Researcher: The target is a PPOX class probable F420-dependent enzyme from Streptosporangiales: MGKLNEDAKELLRRPIHGWATTVRSDGSLHNTVVWVDVDGDDVVFNTALGRVKDRNLRADPRVSVSVLDPENAFHLVSVSGTAKLEEEGADEVIDRLAKKYLGVDTYPYRQPGEERVTVRVTPEQVVYSPGR

The starting antibody Fv is: VH: EVQLVESGGGLVKPGGSLRLSCAASGFTLNYGFMHWVRQTPEKRLEWVATISLLLGETYFPDSVKGRFTISRDNAKNSLYLQMNSLRAEDTAVYYCARSNNGTFDITDVGMDVWGQGTTVTVSS VL: DIVMTQTPLSLSVTPGQPASISCKSSQRSKYSDENSFLNWYLQKPGQSPQLLIYYVSRRYSGVPDRFSGSGSGTDFTLKISRVEAEDVGVYYCMQVLDERLTFGGGTKVEIK

Modeller: All structures and outcomes here are computed predictions, untested by experiment.

Researcher: Numbering each chain sequentially, what do VH D105L in CDR-H3 and VL R58M in CDR-L2 do?

Modeller: This mutant is a far poorer predicted binder than the start, our reference. VH D105 originally hydrogen-bonds to target H30 and touches T32, while VL R58 only grazes the target. Leucine cannot make that bond, a plausible cost, but the mutant's placement is uncertain.

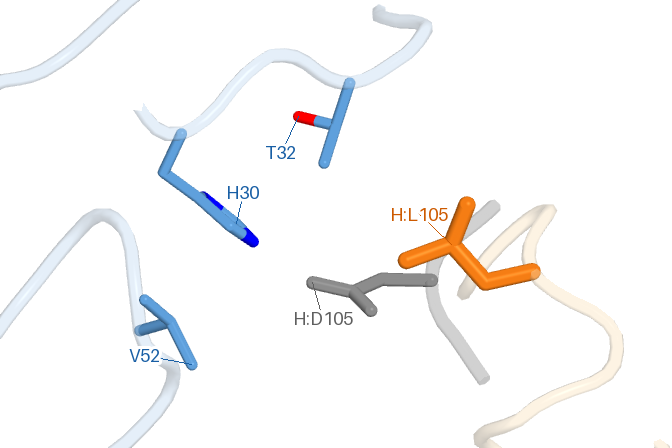
VH D105L near target H30, T32 and V52, with the old side chain gray, the new orange and target residues blue. Only one of the repeated predictions is pictured each time, with dashes for its possible hydrogen bonds; only those that persist from model to model count as bonds in the text.

Researcher: What about VH L55G in CDR-H2 with VL E34S in CDR-L1?

Modeller: It is predicted to bind far more weakly. Glycine removes the side chain resting on target W19 and V33, and serine cannot keep the salt bridge to target R24. Either loss could matter, though no reliable complex emerges.

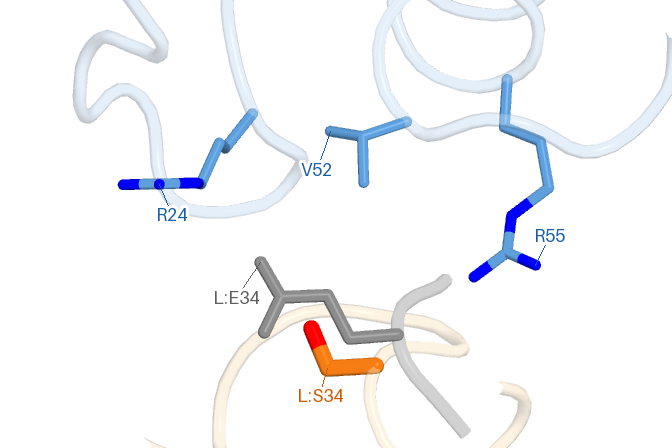
VL E34S, overlaid on the reference pose, with target R24, V52 and R55.

Researcher: And VH T103W in CDR-H3 with VL R58L?

Modeller: That scores below the reference. Both original residues make only marginal contact, VH T103 with target R51. Tryptophan may be too bulky, but the binding mode is too uncertain to tell.

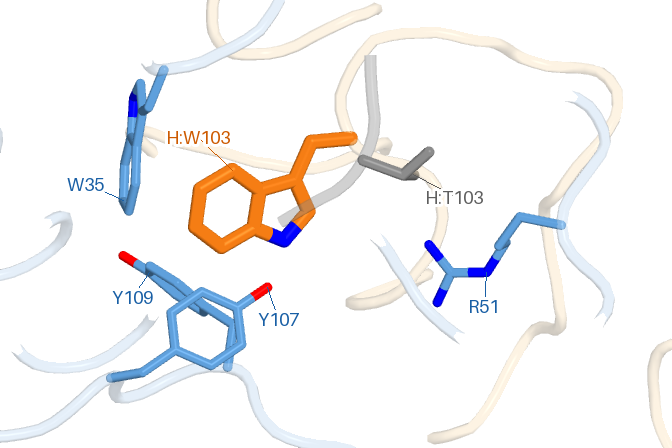
VH T103W with target W35, R51, Y107 and Y109.

Researcher: How does VH N30D in CDR-H1 fare?

Modeller: It is predicted to be harmless. Asparagine brushes target Y109 and aspartate hydrogen-bonds to it, without evident benefit, so asparagine stays.

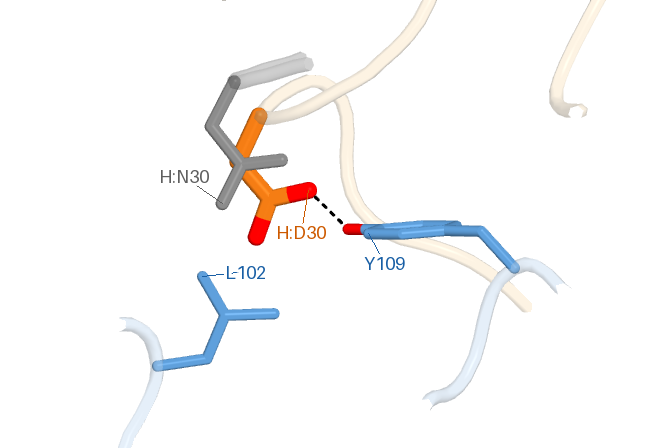
VH N30D beside target L102 and Y109.

Researcher: What of VH N100T in CDR-H3 with VL F37Y in CDR-L1?

Modeller: The pair is predicted to be harmful. In the reference, VH N100 lies against target Y109 and VL F37 against target V52. A branched side chain or added hydroxyl might fit poorly, but there is no dependable structure to show it.

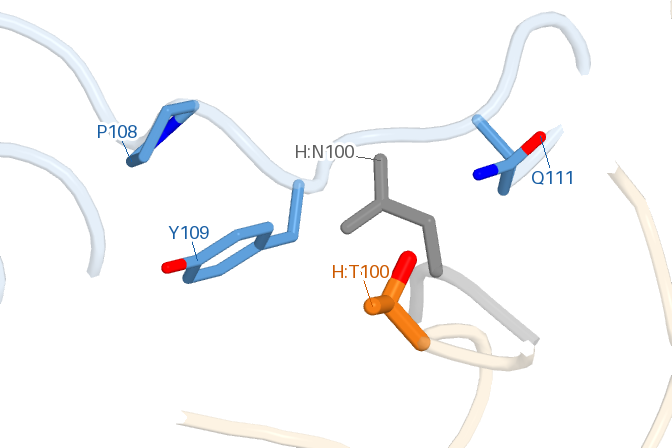
VH N100T with target P108, Y109 and Q111.

Researcher: And VH L54Q in CDR-H2 with VL F37M?

Modeller: This is expected to be a much weaker binder. A polar group replaces the leucine touching target H17 and V33, and a flexible chain replaces the ring beside target V52. Hydrophobic packing may suffer, though the new contacts are unresolved.

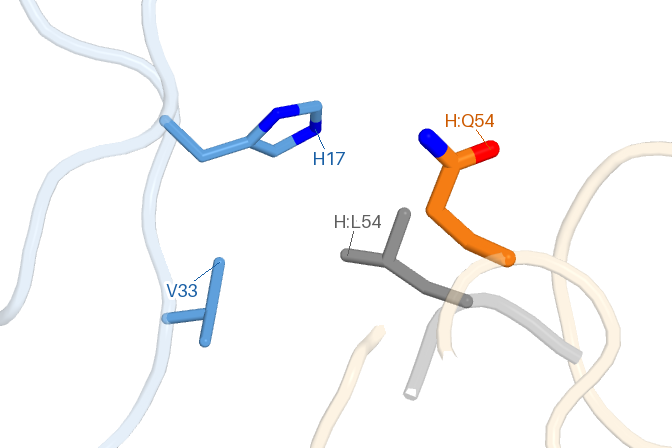
VH L54Q beside target H17 and V33.

Researcher: What happens with VH N101T and F104L, both in CDR-H3?

Modeller: Predicted binding is weaker. VH N101 has a backbone hydrogen bond to target R51 and touches Q111, whereas threonine only skims target R51 and Y109. VH F104 covers target V33, V34 and W35, while leucine keeps just V33. VH D105 also leaves target T32, and a new backbone bond from VH G102 to target Y107 apparently fails to compensate.

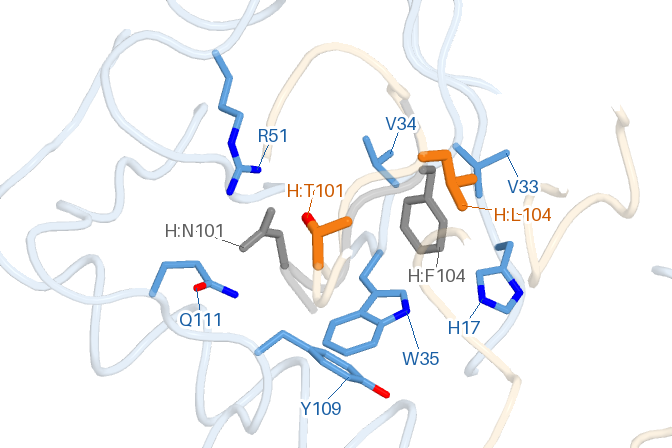
VH F104L and N101T with target H17, V33, V34, W35, R51, Y109 and Q111.

Researcher: And VH T103S with D108E, in the same loop?

Modeller: This mutant is a better predicted binder and becomes the reference. Serine, like threonine, merely grazes target R51. Glutamate keeps aspartate's contact with R51 and also reaches target V52, hydrogen-bonding to its backbone. The extra length probably helps, although the substitutions come together. Packing against target T32, D26 and R55 recedes elsewhere.

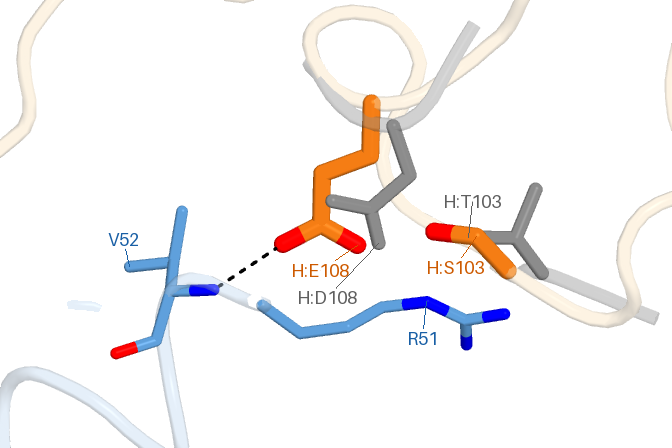
VH D108E and T103S with target R51 and V52.

Researcher: What does VH G110Y in CDR-H3 do?

Modeller: It is predicted to bind more tightly and is carried forward as the reference. Glycine has no steady contact, while tyrosine lies against target Q111 and hydrogen-bonds to it, seemingly filling unused space beside that loop. VL Y31 regains target D26, though VL Y55 loses its hydrogen bond to target R51.

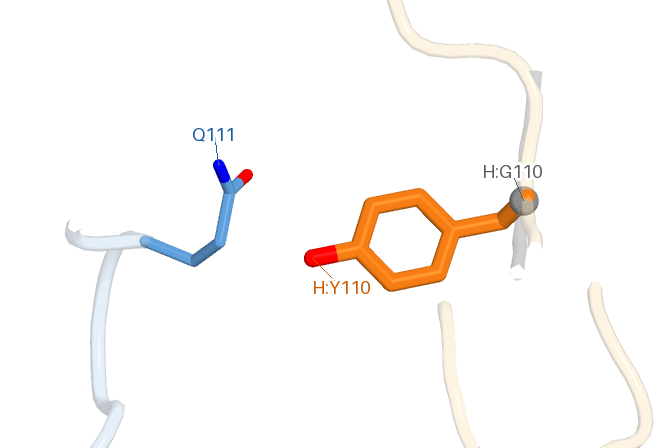
VH G110Y beside target Q111.

Researcher: How about VL D33N in CDR-L1?

Modeller: It scores level with the reference and is not kept. A backbone hydrogen bond to target R55 gives way to packing there and a bond to N56 in the same helix. The negative charge appears dispensable.

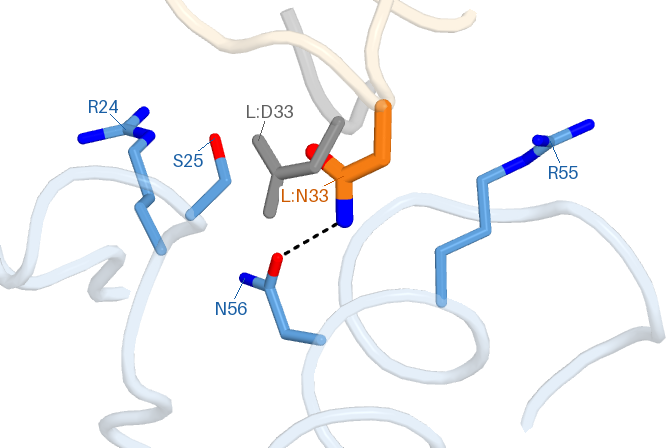
VL D33N with target R24, S25, R55 and N56.

Researcher: And VH E108D, returning to aspartate?

Modeller: The substitution is predicted to be harmful. The shorter side chain still touches target R51 but loses V52 and its backbone. VH Y110 also loses target Q111, and VL Y60 loses target P112. This isolates glutamate's contribution and suggests its reach steadies other contacts.

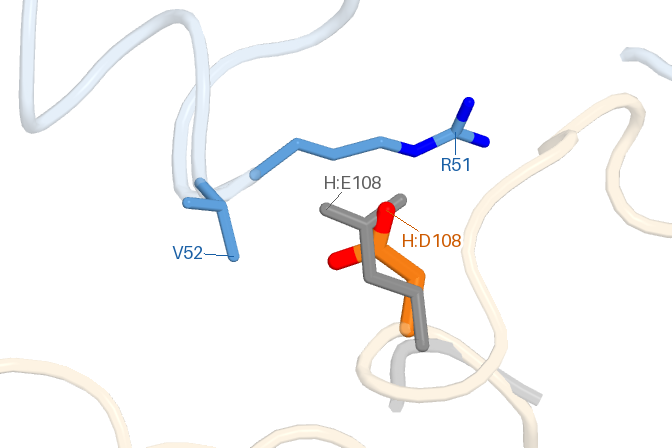
VH E108D with target R51 and V52.

Researcher: What about VH Y31L in CDR-H1 with VH L55M?

Modeller: That is a poorer predicted binder. Leucine retains target L102 and Y109 but gives up tyrosine's contacts with target H17 and W35, including the H17 hydrogen bond. Methionine scarcely engages target W19 and V33, where VH L55 sits closely. Either substitution could be responsible, even with VH F104 picking up target W35.

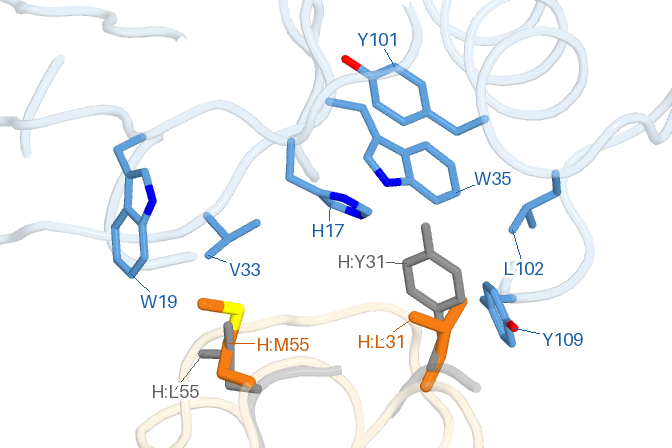
VH Y31L and L55M with target H17, W19, V33, W35, Y101, L102 and Y109.

Researcher: And VH G102Y with Y110L, both in CDR-H3?

Modeller: Together they score below the reference. Where glycine hardly makes contact, tyrosine meets target W35, I94, Y107 and Y109, with hydrogen bonds to the W35 backbone and, through its own backbone, to R51. Leucine still touches target Q111 but loses the hydrogen bond. That loss, or strain from replacing glycine, may outweigh the added contacts.

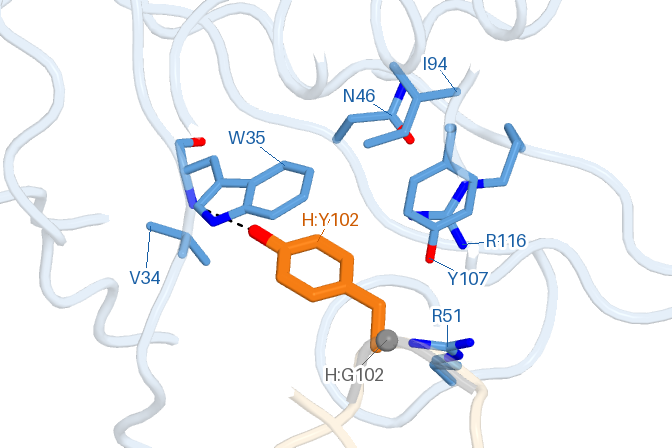
VH G102Y with target V34, W35, N46, R51, I94, Y107 and R116.

Researcher: How does VL Y31H in CDR-L1 compare?

Modeller: Predicted binding is about the same, so tyrosine stays. Tyrosine rests against target R24 and D26, while histidine keeps R24 and hydrogen-bonds to target D26 and S28. Such bonds may only replace bonds to water.

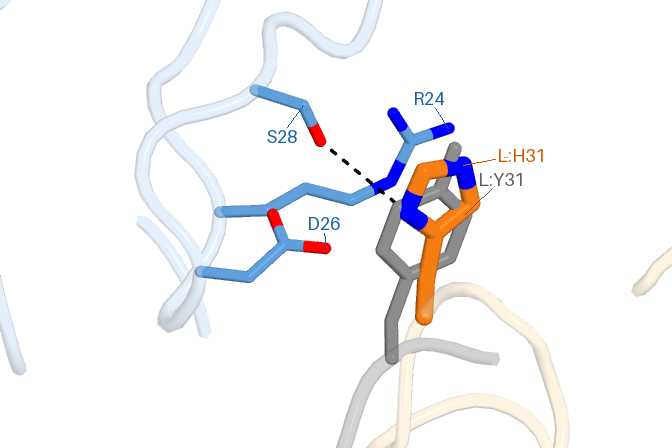
VL Y31H with target R24, D26 and S28.

Researcher: And VH F104Q?

Modeller: It is predicted to be harmless, and the reference stands. Phenylalanine here contacts only target V33, which glutamine just brushes. VH L54 gains contact with that valine, perhaps compensating.

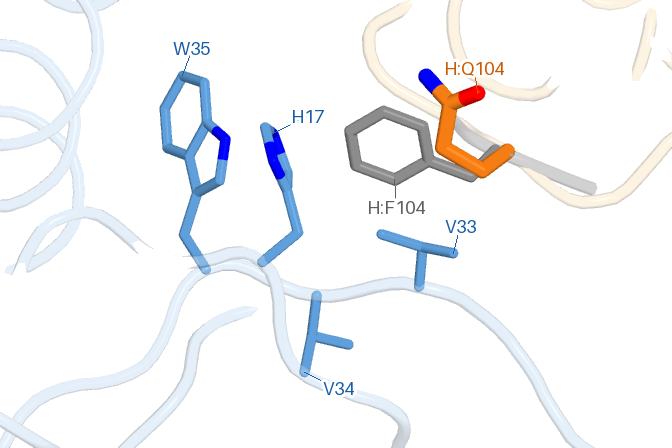
VH F104Q with target H17, V33, V34 and W35.

Researcher: What does VH Y110R do?

Modeller: It is expected to be a weaker binder. Arginine still touches target Q111 and forms a salt bridge with E114, but loses the Q111 hydrogen bond and brings positive charge near target R51. VH N101 also loses target Q111, and VL Y60 loses target P112. Repulsion and these losses probably outweigh the salt bridge.

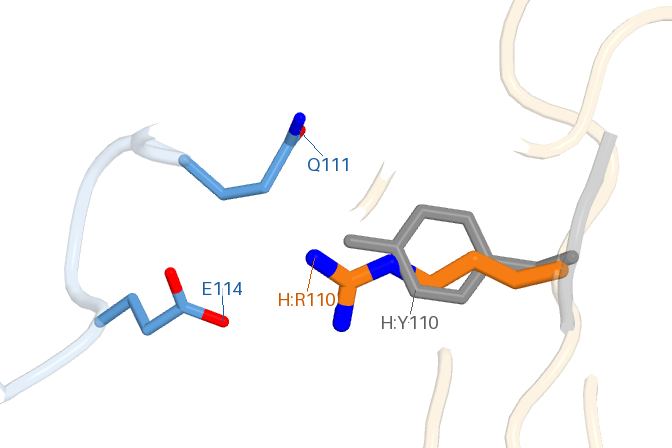
VH Y110R with target Q111 and E114.

Researcher: Which design ranks highest overall?

Modeller: The one carrying VH T103S, D108E and G110Y. It is a far better predicted binder than the start, with a moderately confident interface: VH: EVQLVESGGGLVKPGGSLRLSCAASGFTLNYGFMHWVRQTPEKRLEWVATISLLLGETYFPDSVKGRFTISRDNAKNSLYLQMNSLRAEDTAVYYCARSNNGSFDITEVYMDVWGQGTTVTVSS VL: DIVMTQTPLSLSVTPGQPASISCKSSQRSKYSDENSFLNWYLQKPGQSPQLLIYYVSRRYSGVPDRFSGSGSGTDFTLKISRVEAEDVGVYYCMQVLDERLTFGGGTKVEIK

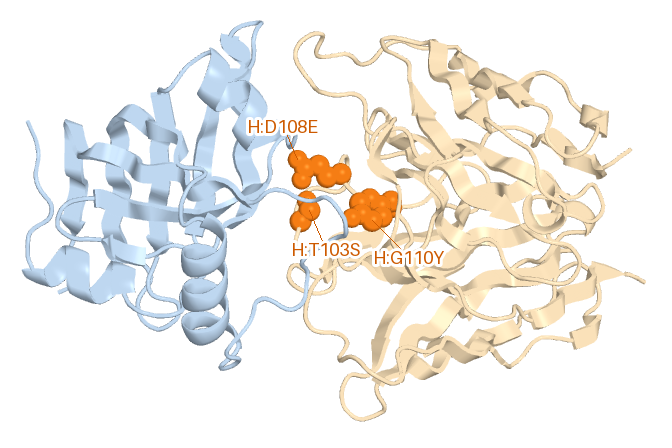
The final complex, with the target pale blue, the binder pale orange and side chains differing from the start as orange spheres.

Researcher: What does this target want from a binder?

Modeller: The predictions most clearly favor glutamate at VH 108, long enough to reach the backbone of target V52, and tyrosine at VH 110, which both lies against and hydrogen-bonds to target Q111.

With less certainty, since the substitutions come in pairs, they favor keeping aromatic VH Y31 and hydrophobic VH L54 and L55 over target H17, W19, V33 and W35, and VL F37 against target V52. The same holds for the polar contacts: VH N100 and N101 around target R51, Y109 and Q111, VH D105 with target H30, and VL E34 with target R24.

VH 30, VH 104, VL 31 and VL 33 tolerate some change. The predictions disfavor shortening VH 108, placing positive charge at VH 110, and stripping side chains from the hydrophobic patch. Extra contacts alone do not ensure tighter predicted binding.